# Side-chain changes in an antibody Fv modelled against HypA

The surface covered by the antibody consisted mainly of a helix, the loop following it and the C-terminal strand of hydrogenase maturation factor HypA from Beijerinckia indica subsp. indica. All structures were generated computationally, and every effect on binding was predicted from them rather than measured.

Target sequence: MHELSLCESVIETIMDNVRTHHFSQVRRVRLTVGRFAGVETEALRFSFDVVARGTLVEGAELELLEEPGAAWCFDCSETVPLMDRLDPCPRCGGTRLHPTAGTDVMIKDLEVI

Starting Fv: VH: QVQLVQSGAEVKKPGSSVKVSCKASGGTISNYEISWVRQAPGQGLEWMGWIYALYGTTNYAQKFQGRVIITADESSNTAYMELNSLKSEDTAVYYCAKLPISGGGLDFDFKVVQEDIWGQGTMVTVSS VL: DIVLTQTPLSLPVSLGDQASISCRSSQSLQYSNGNNNLHWYLQKPGQSPKLLIYKVSNRASGVPDRFSGSGSGTDFTLKISRVEAEDLGVYFCSQRGPKNTITFGAGTKLELK

Structure prediction before any mutation:
């Protein structure tokens, strides 16, 4: 499952920081979820809870923040906002677009003790 | 709320050893970096070392290296500090504590809530 | 090891006085991200020490705003704008170095004249 693998990577990254910095508790994890990341929000939440079990992250609050999509339009020679990956350029109607933002799931920050 | 409760006062002879316990309640001891800090009568605070049992690591102040052993027992939720080859200069109150973690060298924007938790202290008197 | 030198070692005051305590480090405590892991504790008579200020200037929970901390690098200051009876005791600065070792200053006893 794509969401499961993402959560495994996120939890591994957090636990590397636990080992380095000696956190006693992870209270909240904030993730940015790109509009183009191909991630189902409820599946991501479920996968996070499953992967966090048995780690210091278990029971942490998960906050998901949307990152808006953007793409380079080759016809306009500029970056434009994009609501759907398959939408045409909102300025010119062209379809020669390369996504430049909203493609990833990333840790925004952590609240730890 | 996590609390740390220490074993009672001890009177020891020079050359002997002491083992002070520090039991956690309201949390799991292995999740905490537990430091031991002592204070001789009328004197300042002296850090002895810590244990971070989640990863099985310890760190000792150079002054105490070779004389102090810090351990934790997850089944009893208790940390221990053993000080060997006692001298009269080792007469002090011994604290276990969770102290602030490093806020420097972080790779991410971490919101680190810095808190401390101290045991009540254990008086160890070394006299002939 | 990093040595912290506190001055003065004894600070006699009258209630309502402003008080200032210095802590000087043998090495810079500043990380590349601007953080300084310099903390202040208050130990009241017959009690365990208690965190007062963390990372130079951040008051711990429940600490009144008459306490303030400042400084960076090697020189740090704790100020009390108006001393109250509950402020009497011994103040310690403390640091956590890059080898994860901890040291304390010798302490400053705040006492009535």

Residues were numbered sequentially along each chain, without an antibody numbering scheme. In the starting model, heavy E33, W50 and Y52 gathered around target H22 in the loop, while heavy Y55 lay against the helix. CDR-H3 ran alongside the target strand, forming backbone hydrogen bonds with target L110 and V112. Each mutant was built on and compared with the current lead, initially the starting Fv, and its changes were carried forward only where stated.

## Heavy Y52F

Heavy Y52F decreased predicted affinity. In CDR-H2, the tyrosine had rested against target V18 and H22 and hydrogen-bonded to the backbone of target F23. Phenylalanine preserved the ring contacts but lacked the hydroxyl for that bond, which may have explained the cost in this background.

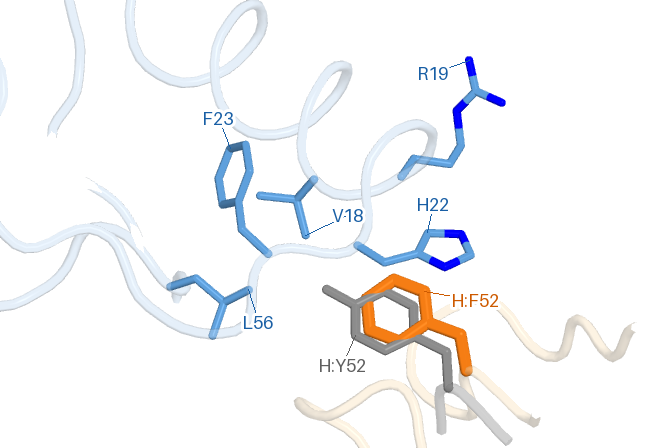
Heavy Y52F beside target V18, H22 and F23, with the old side chain in gray, the new one in orange and target residues in blue. Throughout, dashed lines are the polar contacts of just the one model drawn; the description keeps to bonds found in a majority of the models.

## Heavy I101L+S102R+K111R

Heavy I101L+S102R+K111R, all in CDR-H3, was predicted to be tolerated, with no clear gain. Leucine took over the contact of isoleucine with target F23, and heavy R102 made a backbone hydrogen bond to target H21 where serine had had no stable partner. Heavy R111, like the lysine, touched target E111 and paired with the backbone of target L110 and V112.

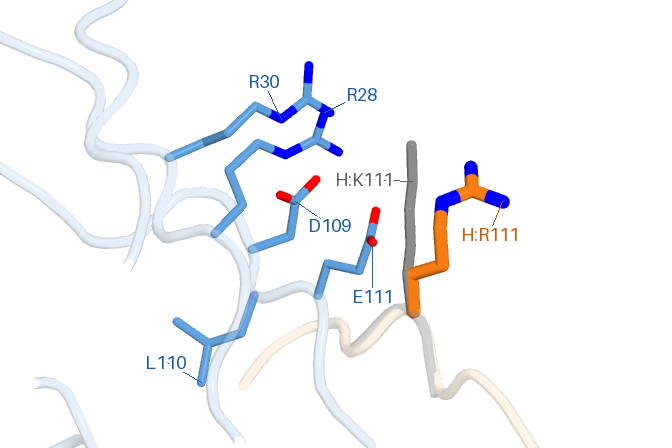
Heavy K111R near target D109, L110 and E111.

## Heavy Y52A

Heavy Y52A was predicted to be severely damaging. The mutant could not be placed reliably on the target, so its contacts were unknown. Alanine lacked both the hydroxyl that had bonded to target F23 and the ring that had covered target V18 and H22. The milder cost of phenylalanine suggested that the ring itself mattered considerably.

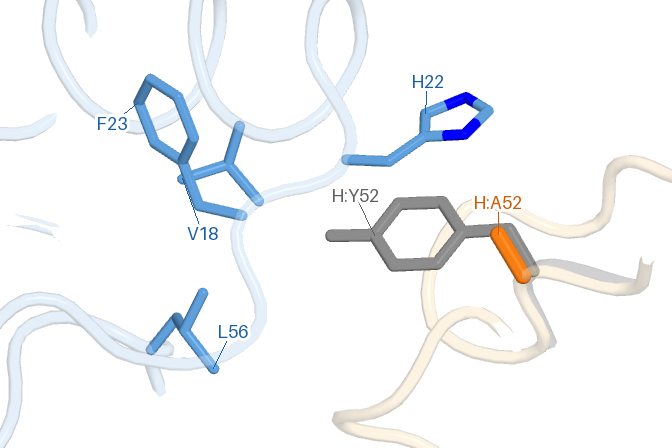
Heavy Y52A superimposed on the earlier design's pose, with target V18, H22 and F23.

## Heavy Y52F+T57E+S102R

Heavy Y52F+T57E+S102R was expected to hurt binding. Heavy T57 in CDR-H2 had only grazed target H22, whereas glutamate hydrogen-bonded to it and formed a salt bridge with target R19. Heavy R102 brushed target H21, and heavy F110 gained contact with the same residue. These additions evidently did not offset the costs, which may have included the bond to target F23 that heavy F52 again lacked.

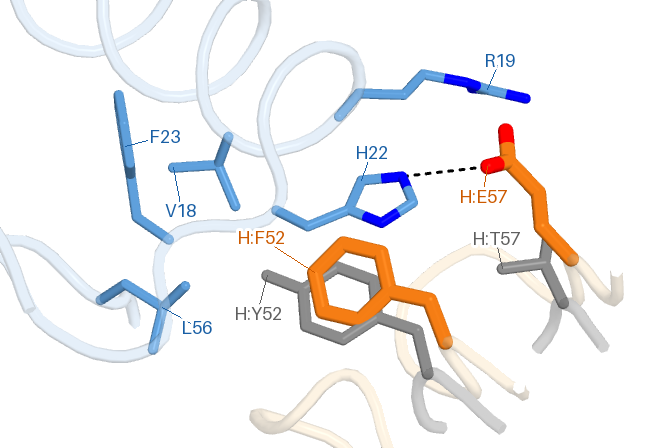
Heavy Y52F+T57E with target V18, R19, H22 and F23.

## Heavy N31L

With heavy N31L, predicted affinity decreased. This CDR-H1 position lay against target L56 both before and after the change. The leucine added a backbone hydrogen bond to target S24, and heavy Y52 gained a bond to the backbone of target V18, so the contacts did not explain the decline.

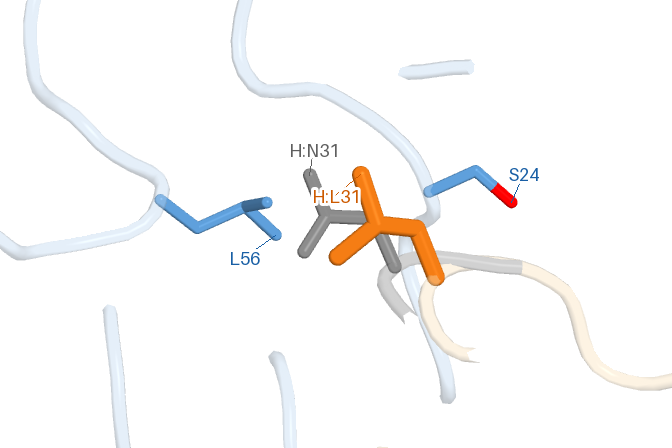
Heavy N31L next to target S24 and L56.

## Heavy Y32T+E33Y+F110S

Heavy Y32T+E33Y+F110S was predicted to diminish binding greatly, and no dependable model of the complex emerged. Previously, heavy Y32 had leaned on target S24, heavy E33 had hydrogen-bonded to target H22, and heavy F110 had sat among target N17, F23 and L110. A small polar serine was probably ill suited to that largely nonpolar site, but its effect could not be separated from those of the CDR-H1 changes.

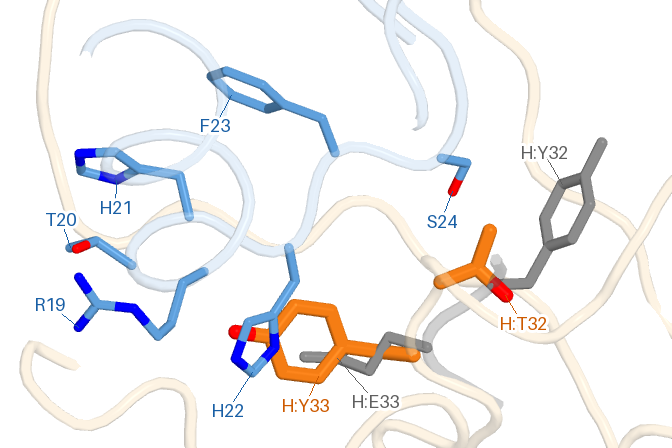
Heavy Y32T+E33Y overlaid on the earlier design's pose, near target H22, F23 and S24.

## Heavy Y55Q+I101L+V113T

Heavy Y55Q+I101L+V113T lowered predicted affinity. Heavy Q55 still met target R19 but gave up the tyrosine's contact with target V18 and its hydrogen bond to the backbone of target M15. Heavy T113 kept the backbone pairing with target V112 while losing contact with target E111.

Heavy L101 reached target I113 as well as F23, heavy Y52 bonded to the backbone of target V18, and heavy E115 formed a salt bridge with target R27. The losses along the helix and strand may have outweighed these gains.

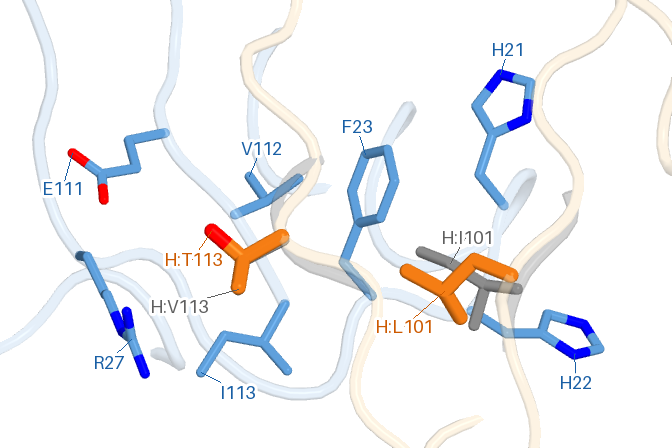
Heavy I101L+V113T with target F23, R27, E111, V112 and I113.

## Heavy E33V+L54N+G105R

Heavy E33V+L54N+G105R was expected to hurt binding badly, and the position of the Fv became uncertain. Valine could not reproduce the side-chain hydrogen bond from heavy E33 to target H22. Heavy L54 and G105 had only skimmed target V18 and H21, respectively, although replacing a glycine could also have constrained CDR-H3. No single change could be blamed.

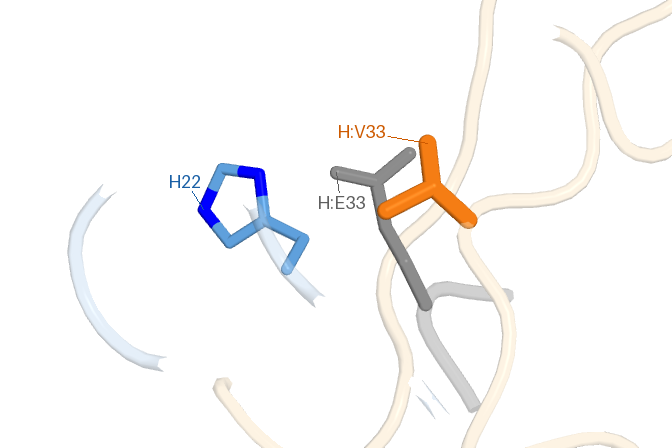
Heavy E33V beside target H22.

## Heavy S102R+L106E+K111R

Heavy S102R+L106E+K111R increased predicted affinity, and this mutant became the current lead. Heavy R111 retained the backbone pairing and formed a salt bridge with target E111, an acidic partner suited to its guanidinium group. Heavy E106 gave up the leucine's contact with target H21, which heavy F110 now touched, and heavy R102 lightly met target T20 and H21.

Both arginines had brought no gain alongside heavy I101L. The benefit therefore appeared to depend on their being combined with heavy L106E or with the original heavy I101, or on heavy L106E itself.

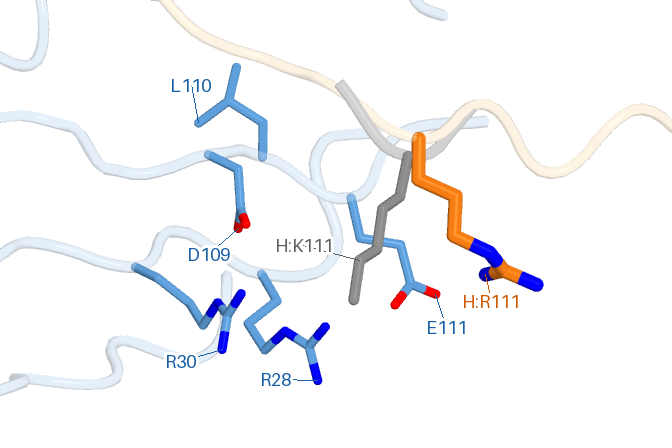
Heavy K111R with target R28, R30, L110 and E111.

## Heavy F110I

Heavy F110I was predicted to boost binding and was carried forward. In the current lead, the phenylalanine had contacted target H21, F23 and L110. Isoleucine kept target F23 and L110 and exchanged target H21 for N17 and V112. A compact, branched hydrophobic residue may have fitted better between helix and strand, and its preference for extended backbones may have suited the adjoining strand pairing.

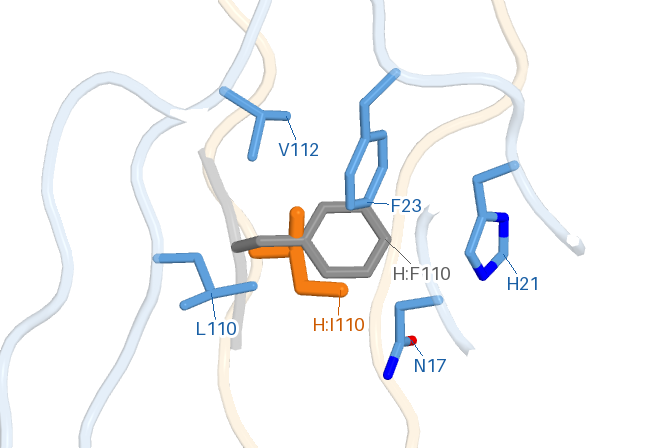
Heavy F110I among target N17, H21, F23, L110 and V112.

## Heavy Y32S+Y52F+L54I

Heavy Y32S+Y52F+L54I left predicted affinity essentially unchanged. Heavy S32 kept only a faint contact with target S24, heavy F52 lacked the bond to target F23, and heavy I54 replaced heavy N31 against target L56. In CDR-H3, heavy R102 and I110 settled against target H21, with the isoleucine leaving target L110. Heavy R111 lost its salt bridge and approached the similarly charged target R30. Gains and losses apparently balanced.

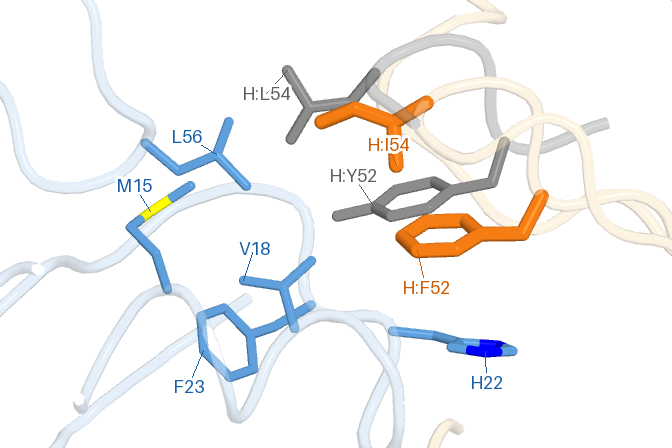
Heavy Y52F+L54I near target V18, H22, F23 and L56.

## Heavy N31K

Heavy N31K was predicted to be tolerated, without improving on the current lead. Lysine left target L56 and only grazed target F23 and S24. Heavy Y55 traded its contacts with target M15 and V18 for a hydrogen bond to target R19. Heavy I101 and I110 both gained target H21, while the latter lost target F23, so the contacts were redistributed with no evident net effect.

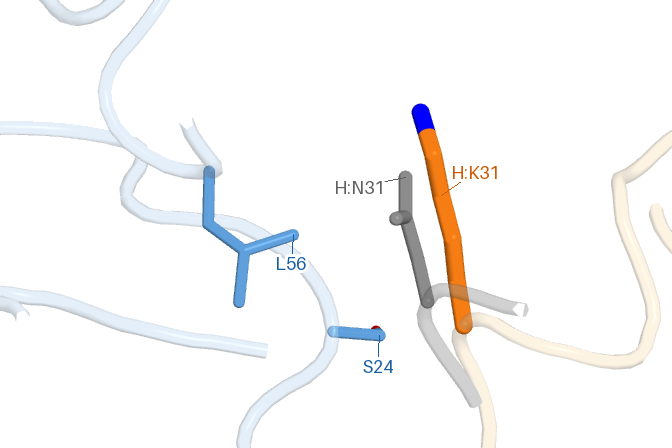
Heavy N31K with target S24 and L56.

## Heavy Y52F+L54I+D109E

For heavy Y52F+L54I+D109E, predicted affinity stayed about level. Heavy E109 made the same backbone bond with target L110 as the aspartate had, heavy I54 found no stable partner, and heavy F52 kept only its ring contacts. Heavy R102 and light N100 gained hydrogen bonds to the backbone of target T20, perhaps compensating. Heavy I110 shifted from target L110 to H21, and heavy E115 parted from target I113.

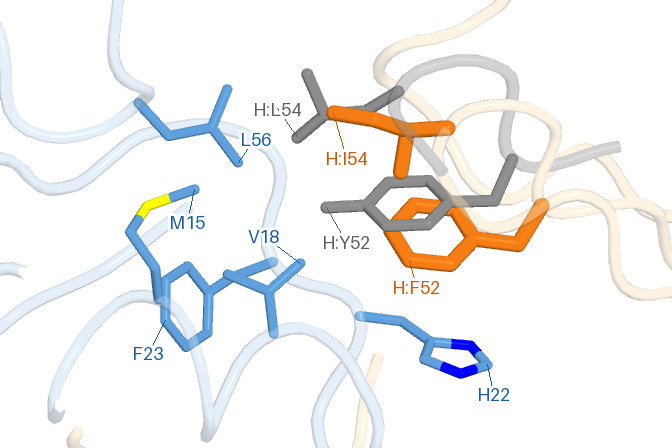
Heavy Y52F+L54I beside target M15, V18, H22 and L56.

## Heavy N31Q

Heavy N31Q was predicted to diminish binding. The longer amide still lay against target L56. Heavy E115 lost target I113, while heavy I110 gained target H21 and light N100 bonded to the backbone of target T20. The same shifts had occurred without penalty in the preceding mutant, leaving this result unexplained.

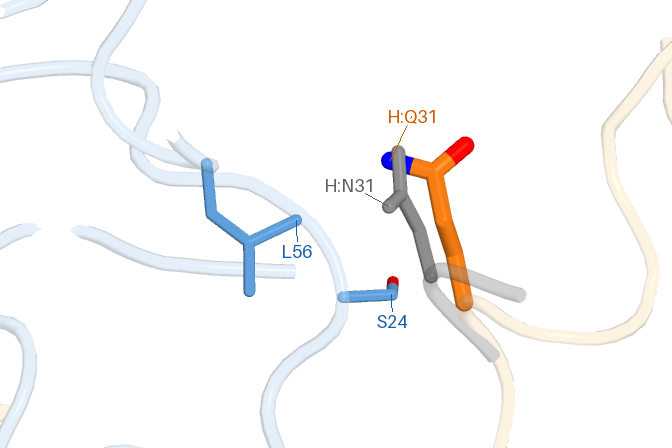
Heavy N31Q near target S24 and L56.

## Heavy E33R+Y52I+I101P

Heavy E33R+Y52I+I101P sharply decreased predicted affinity. The original residues had together held target V18, H22 and F23, but none of their replacements kept a stable contact. The Fv moved on the target, also separating heavy N31, Y32 and Y55 from their respective partners, target L56, S24 and M15. Charge reversal, loss of the ring and a proline in CDR-H3 could each have contributed.

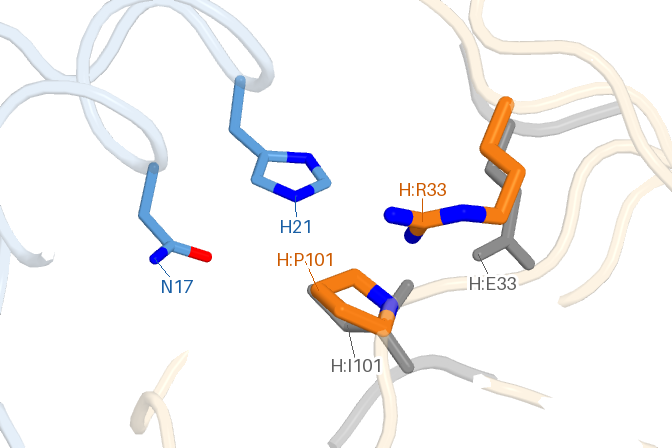
Heavy E33R+I101P with target N17 and H21, the earlier binder superimposed on the new pose.

## Heavy N31K + heavy Y52F + light T101S

Heavy N31K + heavy Y52F + light T101S was predicted to be advantageous, and the mutant became the current lead. Heavy K31 left target L56 and just reached target S24, while heavy F52 held target V18 and H22 without the bond to target F23. Light position 101, in CDR-L3, had no lasting target contact as either threonine or serine.

Heavy I101, R102 and I110 all closed against target H21, although heavy I110 lost target F23, heavy R111 its salt bridge, and heavy E115 target I113. Tighter enclosure of that histidine may have helped, but similar contacts had appeared in neutral mutants. Heavy N31K alone had been neutral and heavy Y52F damaging in the starting Fv, so the gain could be assigned only to the combination.

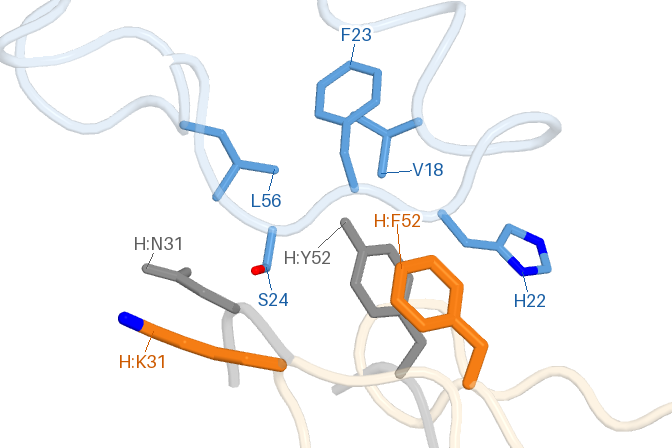
Heavy N31K+Y52F with target V18, H22, S24 and L56.

## Heavy N31K+Y52F+S102R+L106E+F110I+K111R with light T101S

This last lead was the best design overall. Its predicted affinity was far above that of the starting Fv, and its interface was modelled with confidence.

Final Fv: VH: QVQLVQSGAEVKKPGSSVKVSCKASGGTISKYEISWVRQAPGQGLEWMGWIFALYGTTNYAQKFQGRVIITADESSNTAYMELNSLKSEDTAVYYCAKLPIRGGGEDFDIRVVQEDIWGQGTMVTVSS VL: DIVLTQTPLSLPVSLGDQASISCRSSQSLQYSNGNNNLHWYLQKPGQSPKLLIYKVSNRASGVPDRFSGSGSGTDFTLKISRVEAEDLGVYFCSQRGPKNSITFGAGTKLELK

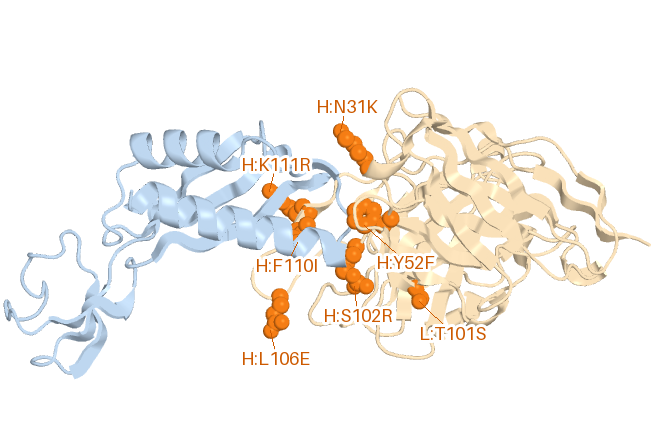
The whole final complex, with the target in pale blue, the binder in pale orange and side chains differing from the start as orange spheres.

## What the predictions favored

Along the target strand, the predictions favored a CDR-H3 whose backbone paired with target L110 and V112 through heavy positions 109, 111 and 113, supported by nonpolar heavy F108, V112 and V113. At heavy 110, between helix and strand, isoleucine was preferred to phenylalanine, the only gain traced to a single change. Heavy R102, E106 and R111 were favored as a set, although the salt bridge to target E111 did not persist.

At the end of the helix, the favored design surrounded target H21 with heavy I101, R102 and I110, with backbone hydrogen bonds from heavy G104 and light N33. Target H22 was held by the hydrogen-bonding heavy E33 and by aromatic rings at heavy 50 and 52, and heavy Y55 covered target V18. Heavy 52 appeared to need its ring, whereas the value of the hydroxyl depended on the surrounding sequence.

The predictions argued against alanine at heavy 52 and against leucine or glutamine at heavy 31. They also disfavored combinations that replaced heavy E33 or Y55, or that placed proline at heavy 101 or serine at heavy 110, although those changes were never tested alone. Added hydrogen bonds and salt bridges did not reliably raise predicted affinity, and the favored designs all preserved the packing around the target's histidines and the backbone pairing along its strand.